# Editing an antibody Fv against a SiaC family domain

A helix-borne tyrosine, with a glutamate and an arginine one turn before it and an isoleucine one turn after, was the landmark of this site. It belonged to the target, a SiaC family regulatory phosphoprotein domain-containing protein from Bacteroidota.

Target sequence: MELISLESTKKTPNVLLDPSGKIRIGGRSIPEDASKFYDNILNWVLDYCHTPSDSTIVDIELEYFNSGSAKFVMQILRELSELLTEGKDLKVNWYYEEGDDDILERGEYYSSILDLEINFIETD

Starting Fv: VH: EVQLVQSGAEVKKPGSSVKVSCKASGGTFSDYLISWVRQAPGQGLEWMGVIIPLRGKANYAQKFQGRVTITADESTSTAYMELSSLRSEDTAVYYCARQPIPGLVGDDIPYWGQGTLVTVSS VL: NFMLTQPHSVSESPGKTVTISCTRSSGIIDPELLQWYQQRPGSAPTTVIYDGSNRPSGVPDRFSGSIDSSSNSASLTISGLKTEDEADYYCQSLDLKLIGMVFGGGTKLTVL

Predicted starting complex, target first:
């Protein structure tokens, strides 16, 4: 599988998709067409989950994201959560700025809906 | 079109329990939230609890914690709400509502059952 | 933990326009989590707006929903008022912590 690294724009986050088991999404995610941006990322995740590394680390460092992005973030986490049912190791780190209750609450929601343990990390 | 059909009206004595059913037709409960909401005469809508059938997990409003049990049977597309230790102030119309899970089901609407009147009187 | 505040009642003449507000007390209002319900006496609620501004099939285009981020509020606007629009209207959002519905107190619309 190919490593994918995307730089952020004013409307899209930075993304790292490393087949060694490192996935990162960070910054602002407010694309007008979320499917156009996220479809390739979701497809990469689906392919990764066919032959995953023994250990996968996911870092979600989103400062903002719109409802279209939220849908894809949830789908990505849902697909990665299947690694646990296959006996692989998965760690999901969800970063939020101090006082940003909306970002924290969204991560807690995903954890609850997906029955997925998420490590919540406060930043300043 | 999805329809939520609830069990019929009930008259109960204080201290007893009631169990209301809610069956979906023309749809599924998968990837949906099933909430129970009641409305006392002349009052607004009051959320009681939710079940997430995908995970079999229920959450309850603090007011009803310990008195309400919400369950679902996915094989029959039926949800249940049981309220125990009934009092006269529990007299209300009880609704089930099926909501799309935000982030999993897009471009879908909440649907409501027809309501079940529960009258608690001595 | 937040509240949704609606006016208790509104009234307007047939053919006119009314706007019903719904203000969230804390946290940012999210269109994806916001619905409007119409409830006629003796009937179950029905969805007239979902995801903040979308109309279900069968709801007239004279019903519209909007979000004002600066006031942290949603609005239901009904133009060309008809007597059959006389009903109670509820806004509803979702508490993501409990995954629980949060309702506004309801607004009685009178068409005179």
């Amino acid at each position: 599988m190919e490593l994918i690294s995307l730089e952020s724009t004013k409307k899209t986050p930075n993304v790292l998709l490393d087949p060694s088991g490192k996935i990162r999404i960070g910054g602002r995610s407010i694309p007008e067409d979320a499917s156009k941006f996220y479809d390739n990322i979701l497809n990469w995740v689906l392919d990764y989950c066919h032959t995953p590394s023994d250990s996968t680390i996911v870092d979600i460092e989103l400062e903002y994201f719109n409802s279209g992005s939220a849908k894809f973030v949830m789908q990505i986490l849902r697909e990665l959560s299947e690694l646990l049912t296959e006996g692989k190791d998965l760690k999901v780190n969800w970063y939020y700025e101090e006082g940003d209750d909306d970002i924290l609450e969204r991560g807690e929601y995903y954890s609850s809906i997906l029955d997925l343990e998420i490590n919540f990390i406060e930043t300043d | 079109e999805v329809q939520l059909v609830q069990s019929g009206a009930e008259v109960k004595k204080p201290g007893s329990s009631v169990k209301v059913s809610c069956k979906a037709s023309g749809g599924t409960f998968s990837d949906y939230l099933i909430s129970w909401v009641r409305q006392a005469p002349g009052q607004g809508l009051e959320w009681m609890g939710v079940i997430i059938p995908l995970r079999g997990k229920a959450n309850y409003a603090q007011k009803f914690q310990g008195r309400v049990t919400i369950t679902a049977d996915e094989s029959t597309s039926t949800a249940y709400m049981e309220l125990s230790s009934l009092r006269s102030e529990d007299t209300a119309v009880y609704y089930c509502a099926r909501q799309p899970i935000p982030g999993l089901v897009g471009d879908d609407i909440p649907y409501w059952g027809q309501g079940t009147l529960v009258t608690v009187s001595s | 933990n937040f509240m949704l505040t609606q006016p208790h009642s509104v009234s307007e003449s047939p053919g006119k326009t009314v706007t019903i507000s719904c203000t969230r007390s804390s946290g940012i209002i999210d269109p994806e989590l916001l619905q409007w319900y119409q409830q006629r006496p003796g009937s179950a609620p029905t969805t007239v707006i979902y995801d903040g501004s979308n109309r279900p099939s069968g709801v007239p285009d004279r019903f519209s929903g909007s979000i004002d981020s600066s006031s942290n509020s949603a609005s239901l606007t009904i133009s060309g008022l008809k007597t059959e629009d006389e009903a109670d209207y509820y806004c509803q959002s979702l508490d993501l912590k409990l995954i629980g519905m949060v309702f506004g107190g309801g607004t009685k619309l009178t068409v005179l």

All structures and outcomes here were computed, so they are plausible predictions that no experiment has checked. H: and L: mark the binder's heavy and light chains, and residues without a prefix are the target's. Numbering runs sequentially along each chain. Each mutant was built on the best design up to that point, called the baseline.

## 1. H:L54→I, H:P102→V and L:L33→Y

The mutant with H:L54→I, H:P102→V and L:L33→Y was predicted to bind more weakly than the starting design, which remained the baseline. In CDR-H2, H:I54 traded a faint contact with R78 for packing against I113. H:V102 kept the proline's packing and backbone hydrogen bond with Y109, and L:Y33 only grazed R106, as the leucine had. Elsewhere, H:D31 lost its salt bridge to R78, a possible cost that could not be assigned to any one edit.

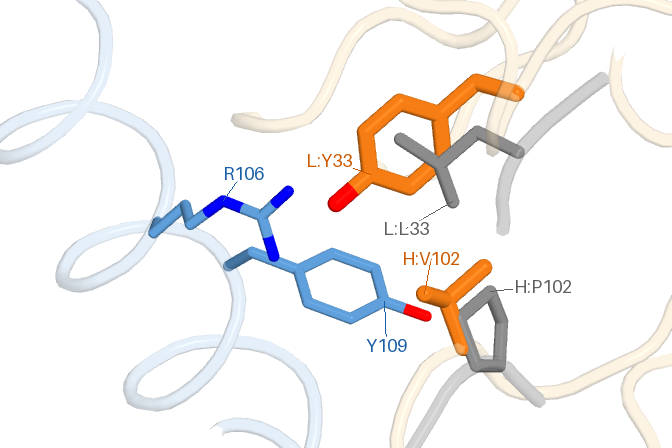
H:P102→V and L:L33→Y beside R106 and Y109, with old side chains in gray, new ones in orange and target residues in blue. The close-ups each come from a single predicted structure, whose polar contacts are dashed; the discussion ignores those that don't recur across predictions.

## 2. L:E32→D and L:L33→P

In the modelled complex, L:E32→D with L:L33→P enhanced affinity, and both edits were carried forward. The shorter CDR-L1 acid left S67 and came just within reach of K71, while the proline gave up the leucine's marginal contact with R106. An acid near a lysine is favorable, and proline may have stiffened the loop, but such light contacts did not clearly explain the gain.

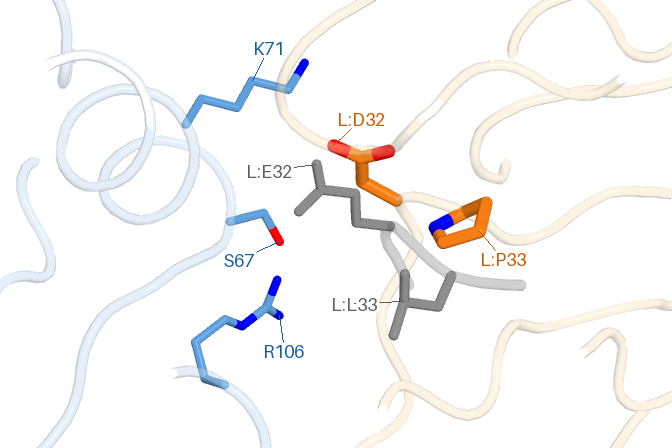
L:E32→D and L:L33→P with S67, K71 and R106.

## 3. H:V105→T and L:I28→S

The binder bearing H:V105→T and L:I28→S was predicted to stick better than the baseline, and replaced it. H:105 made no lasting target contact as either residue. L:I28 had only skimmed Y64 and D102, whereas the small, polar serine hydrogen-bonded to Y64.

The wider interface also shifted. H:P102 moved from Y109 to K71, H:D108 formed a salt bridge with K71, and L:D32 formed one with R106, although L:D30 lost a hydrogen bond to S67. Better pairing of the target's positive charges may have mattered as much as the serine's own bond.

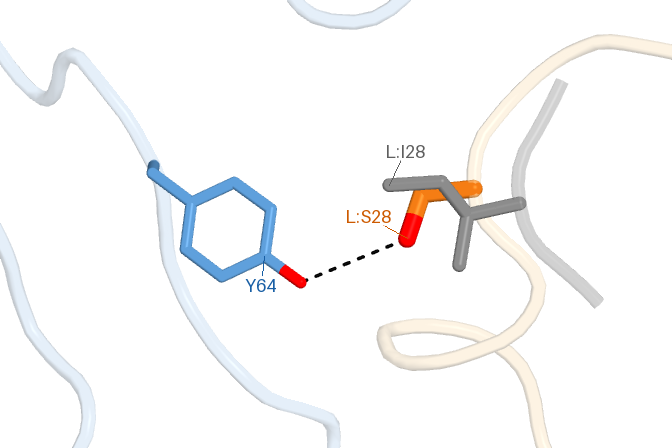
L:I28→S next to Y64.

## 4. H:I101→W and H:G103→D

With H:I101→W and H:G103→D, the mutant came out far behind the baseline in predicted binding. The tryptophan kept I113 and also reached M74, but H:L104 lost its own hold on that methionine. The aspartate sat loosely by K71 and Q75, without the glycine's backbone hydrogen bond to Q75. The salt bridge from L:K97 to E105 went too. Either larger side chain could have unseated CDR-H3, and neither was kept.

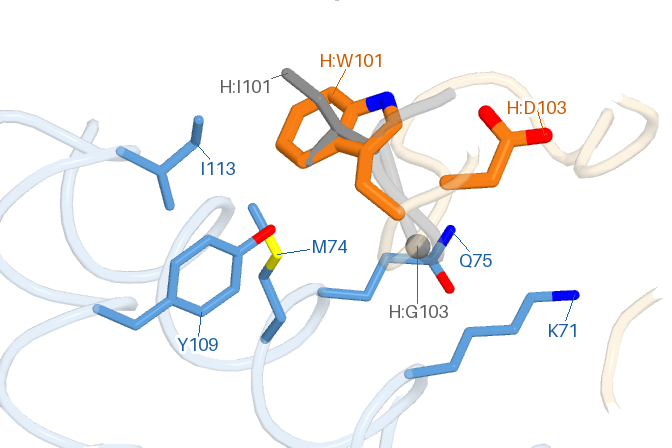
H:I101→W and H:G103→D among K71, M74, Q75, Y109 and I113.

## 5. H:R55→N, L:S28→R and L:L96→F

Following H:R55→N, L:S28→R and L:L96→F, computed binding was essentially unaltered, so the baseline stood. Neutral H:N55 gave up the salt bridge to D115 and merely brushed S112. L:R28 replaced the hydrogen bond to Y64 with packing and added a backbone hydrogen bond with D102. L:F96 covered E105, R106 and Y109, as the leucine had. Gains and losses may have cancelled, or each may have been small.

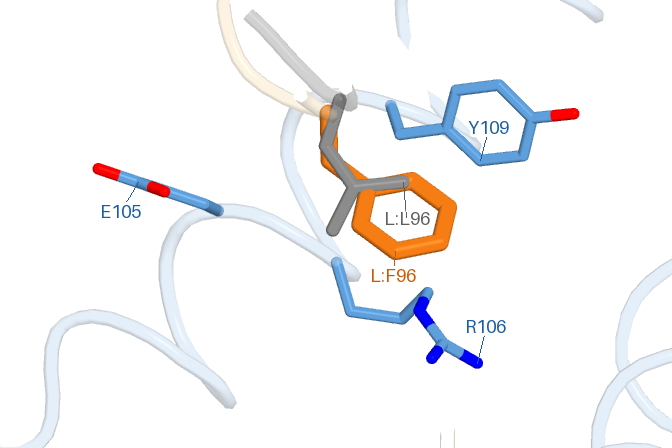
L:L96→F with E105, R106 and Y109.

## 6. H:R55→M and L:K97→A

Under H:R55→M and L:K97→A, predicted affinity hardly moved, and the edits were not retained. The methionine lay against S112 instead of pairing with D115, and the alanine scarcely reached E105, the lysine's former charge partner. L:P31 gained a backbone hydrogen bond to R106. The lost salt bridges seemed dispensable, perhaps because pairing charges at a surface often only just repays the cost of stripping away their water.

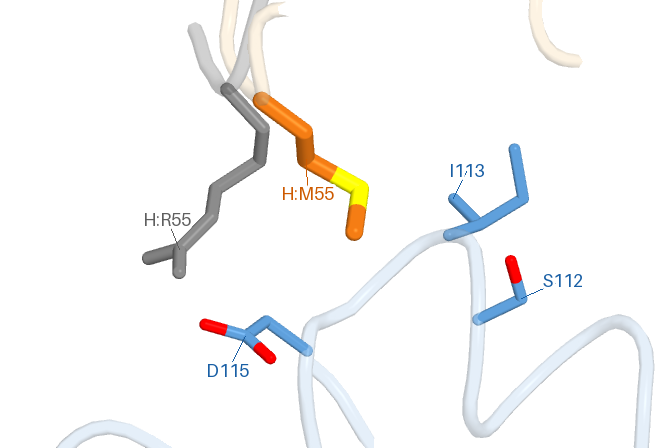
H:R55→M near S112, I113 and D115.

## 7. H:G103→I and L:D32→E

The H:G103→I and L:D32→E mutant was expected to bind far more weakly than the baseline and was dropped. The glutamate preserved the salt bridge to R106. The isoleucine pressed against M74, Q75 and R78, but the glycine's backbone hydrogen bond to Q75 disappeared. That made H:103 the likelier cause, though it was not isolated. Glycine allows a close approach and backbone angles that a branched residue resists.

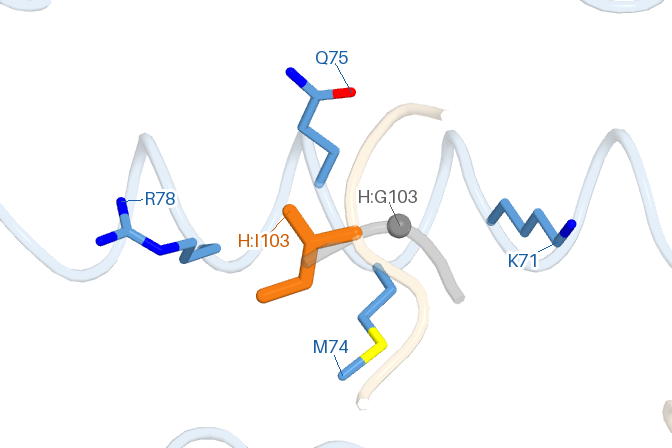
H:G103→I with K71, M74, Q75 and R78.

## 8. H:P102→L and L:S28→I

For the modelled complex, H:P102→L with L:S28→I was roughly affinity-neutral, leaving the baseline in place. The leucine rested on K71 like the proline before it, while the isoleucine lost the hydrogen bond to Y64 and only grazed D102. H:D108 let go of K71, but L:D30 gained a salt bridge to R106 and L:D32 settled against S67, which may have compensated.

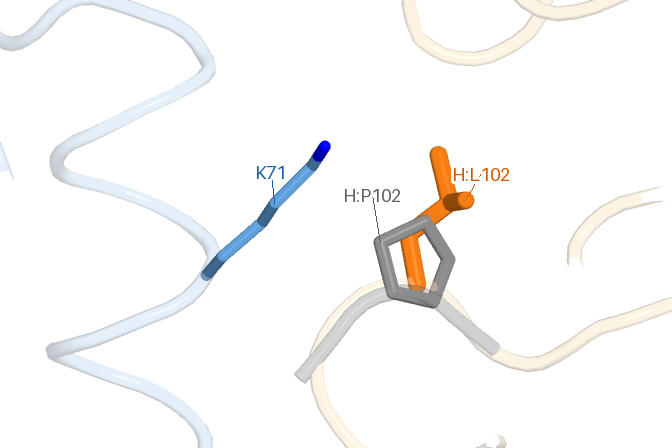
H:P102→L beside K71.

## 9. H:P102→L, H:I109→F and H:P110→G

The binder carrying H:P102→L, H:I109→F and H:P110→G was predicted to stick far worse than the baseline and was discarded. This time H:L102 left K71 for A70 and Y109, making a backbone hydrogen bond to the tyrosine. H:I101 lost I113, H:D108 lost K71, and L:L96 lost E105.

Neither H:109 nor H:110 held a steady target contact before or after. Since the same leucine was tolerated in mutant 8, these edits at the base of CDR-H3 probably acted indirectly, by changing how the loop was presented.

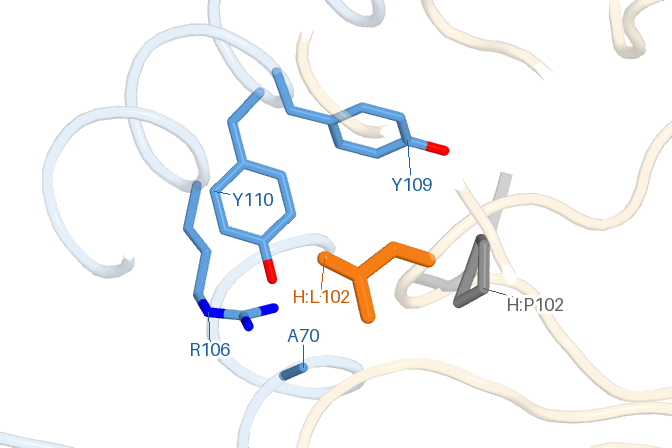
H:P102→L with A70, R106, Y109 and Y110, the old binder laid onto the new pose.

## 10. L:P31→S, L:S53→K and L:L94→E

The combination of L:P31→S, L:S53→K and L:L94→E came out about level in predicted binding and was not adopted. L:P31 had lightly touched F65, N66, S67, A70 and R106, and the serine made a backbone hydrogen bond to R106. Proline had managed that in other mutants, so the bond did not require serine. L:53 stayed off the target, and L:E94 lost most of the leucine's contact with Y109. H:I101 also slipped from I113 and L:L96 from E105. The contacts did not explain why these losses cost so little.

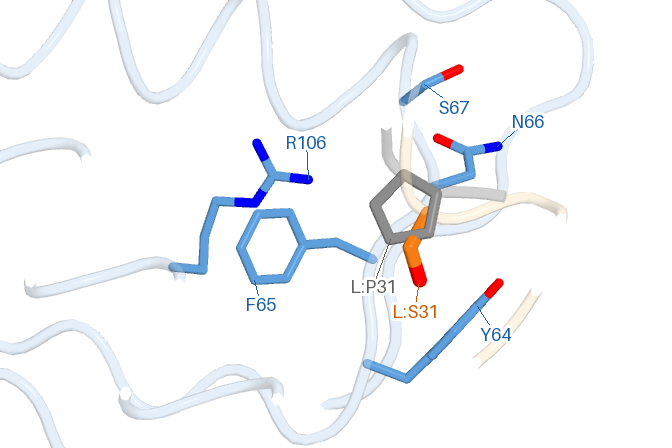
L:P31→S among Y64, F65, N66, S67 and R106.

## 11. H:L33→F, H:A58→K and L:L96→F

After H:L33→F, H:A58→K and L:L96→F, computed binding was reduced, and the baseline held. H:F33 reached I113, which the leucine had not, while H:I101 lost that contact. H:58 remained out of contact, and L:F96 kept R106 and Y109 but not E105. H:R55 swapped D115 for a hydrogen bond to the I113 backbone, and H:K57 bonded to S112. As L:F96 was tolerated in mutant 5, crowding around I113 was a reasonable but unproven explanation.

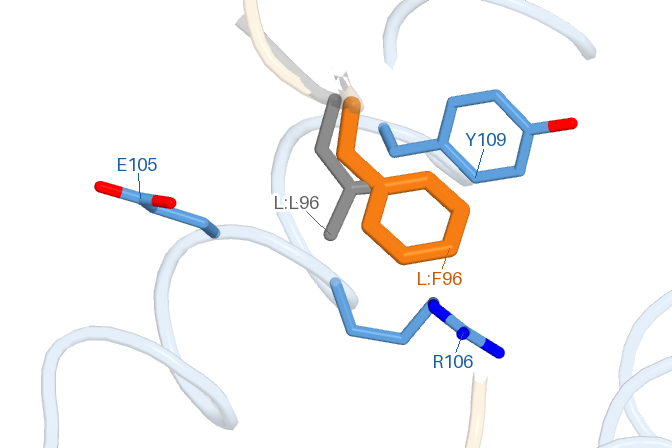
L:L96→F alongside E105, R106 and Y109.

## 12. L:D32→Q and L:L94→I

Under L:D32→Q and L:L94→I, modelled affinity stayed about where it was, and the baseline was unchanged. Glutamine turned the salt bridge with R106 into a hydrogen bond, and the L:P31 backbone also bonded to that arginine. L:I94 lost the leucine's packing against Y109. Neutral polar partners apparently served R106 adequately, and L:94 again looked like a secondary contact.

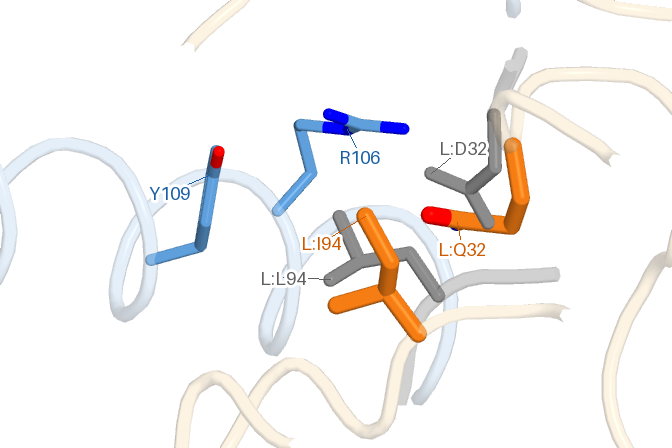
L:D32→Q and L:L94→I with R106 and Y109.

## 13. H:R55→S, L:S28→I and L:K97→I

The mutant with H:R55→S, L:S28→I and L:K97→I was predicted to bind more strongly and became the baseline. H:S55 and L:I97 stayed against D115 and E105, respectively, without the former salt bridges. L:I28 gave up Y64 and made no steady contact. Meanwhile H:L54 gained hydrophobic packing with L114, L:D30 took over R106, and L:D32 moved to K71 as H:D108 released it.

Removing the same positive charges had been neutral in mutant 6, as had the pair of edits containing L:I28 in mutant 8. The benefit therefore probably came from these particular replacements or their combination.

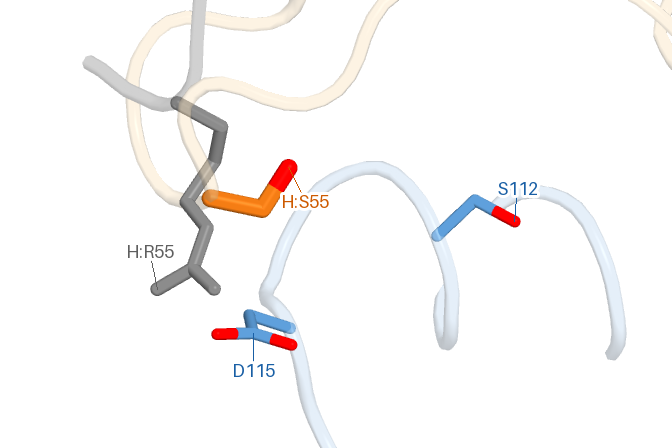
H:R55→S near S112 and D115.

## 14. H:S55→K, H:K57→R and H:G103→L

With H:S55→K, H:K57→R and H:G103→L, predicted binding fell far behind the baseline, and the edits were rejected. H:K55 still lay against D115, and H:R57 exchanged a faint D115 contact for a hydrogen bond to the S112 backbone. Where the glycine had skimmed K71 and Q75, H:L103 pushed in among A70, K71, M74 and Y110. H:P102 shifted back to Y109, L:D32 lost its packing with K71, and H:L54 left L114. A side chain at H:103 again seemed to disturb the surrounding fit.

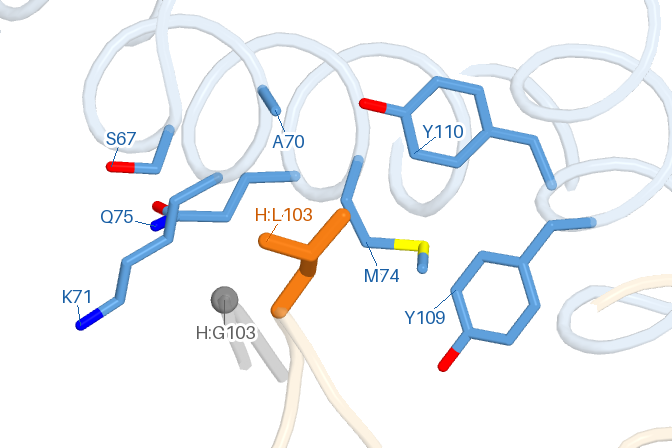
H:G103→L among S67, A70, K71, M74, Q75, Y109 and Y110.

## The final design and what the predictions favor

The best design was mutant 13, predicted to bind far better than the start. It carried H:R55→S, H:V105→T, L:E32→D, L:L33→P and L:K97→I, with L:28 back at its original isoleucine.

Final Fv: VH: EVQLVQSGAEVKKPGSSVKVSCKASGGTFSDYLISWVRQAPGQGLEWMGVIIPLSGKANYAQKFQGRVTITADESTSTAYMELSSLRSEDTAVYYCARQPIPGLTGDDIPYWGQGTLVTVSS VL: NFMLTQPHSVSESPGKTVTISCTRSSGIIDPDPLQWYQQRPGSAPTTVIYDGSNRPSGVPDRFSGSIDSSSNSASLTISGLKTEDEADYYCQSLDLILIGMVFGGGTKLTVL

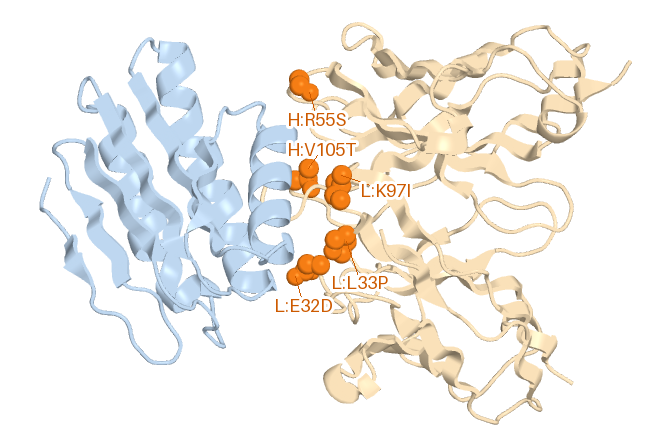
The whole final complex, with the target in pale blue, the binder in pale orange and side chains that differ from the start as orange spheres.

The predictions favor aliphatic side chains over the target's helices. In the confidently modelled final interface, L:L94, L:L96 and L:I99 gathered around Y109, H:I101 and L:I99 covered I113, H:L54 met L114, and H:L104 lay across M74 and R78. Aromatic replacements brought no gain in the combinations tried.

They also favor acids facing the target's basic residues: L:D30 at R106, and L:D32 and L:D51 at K71, with H:P102 resting on that same lysine. The acidic E105 and D115 needed no opposite charge, and neutral L:I97 and H:S55 suited them.

Above all, the predictions favor preserving the shape of CDR-H3, with glycine at H:103 and with H:I109 and H:P110 at its base. These positions were never edited alone, but every mutant that altered them had far weaker predicted binding, which makes such edits the first to avoid.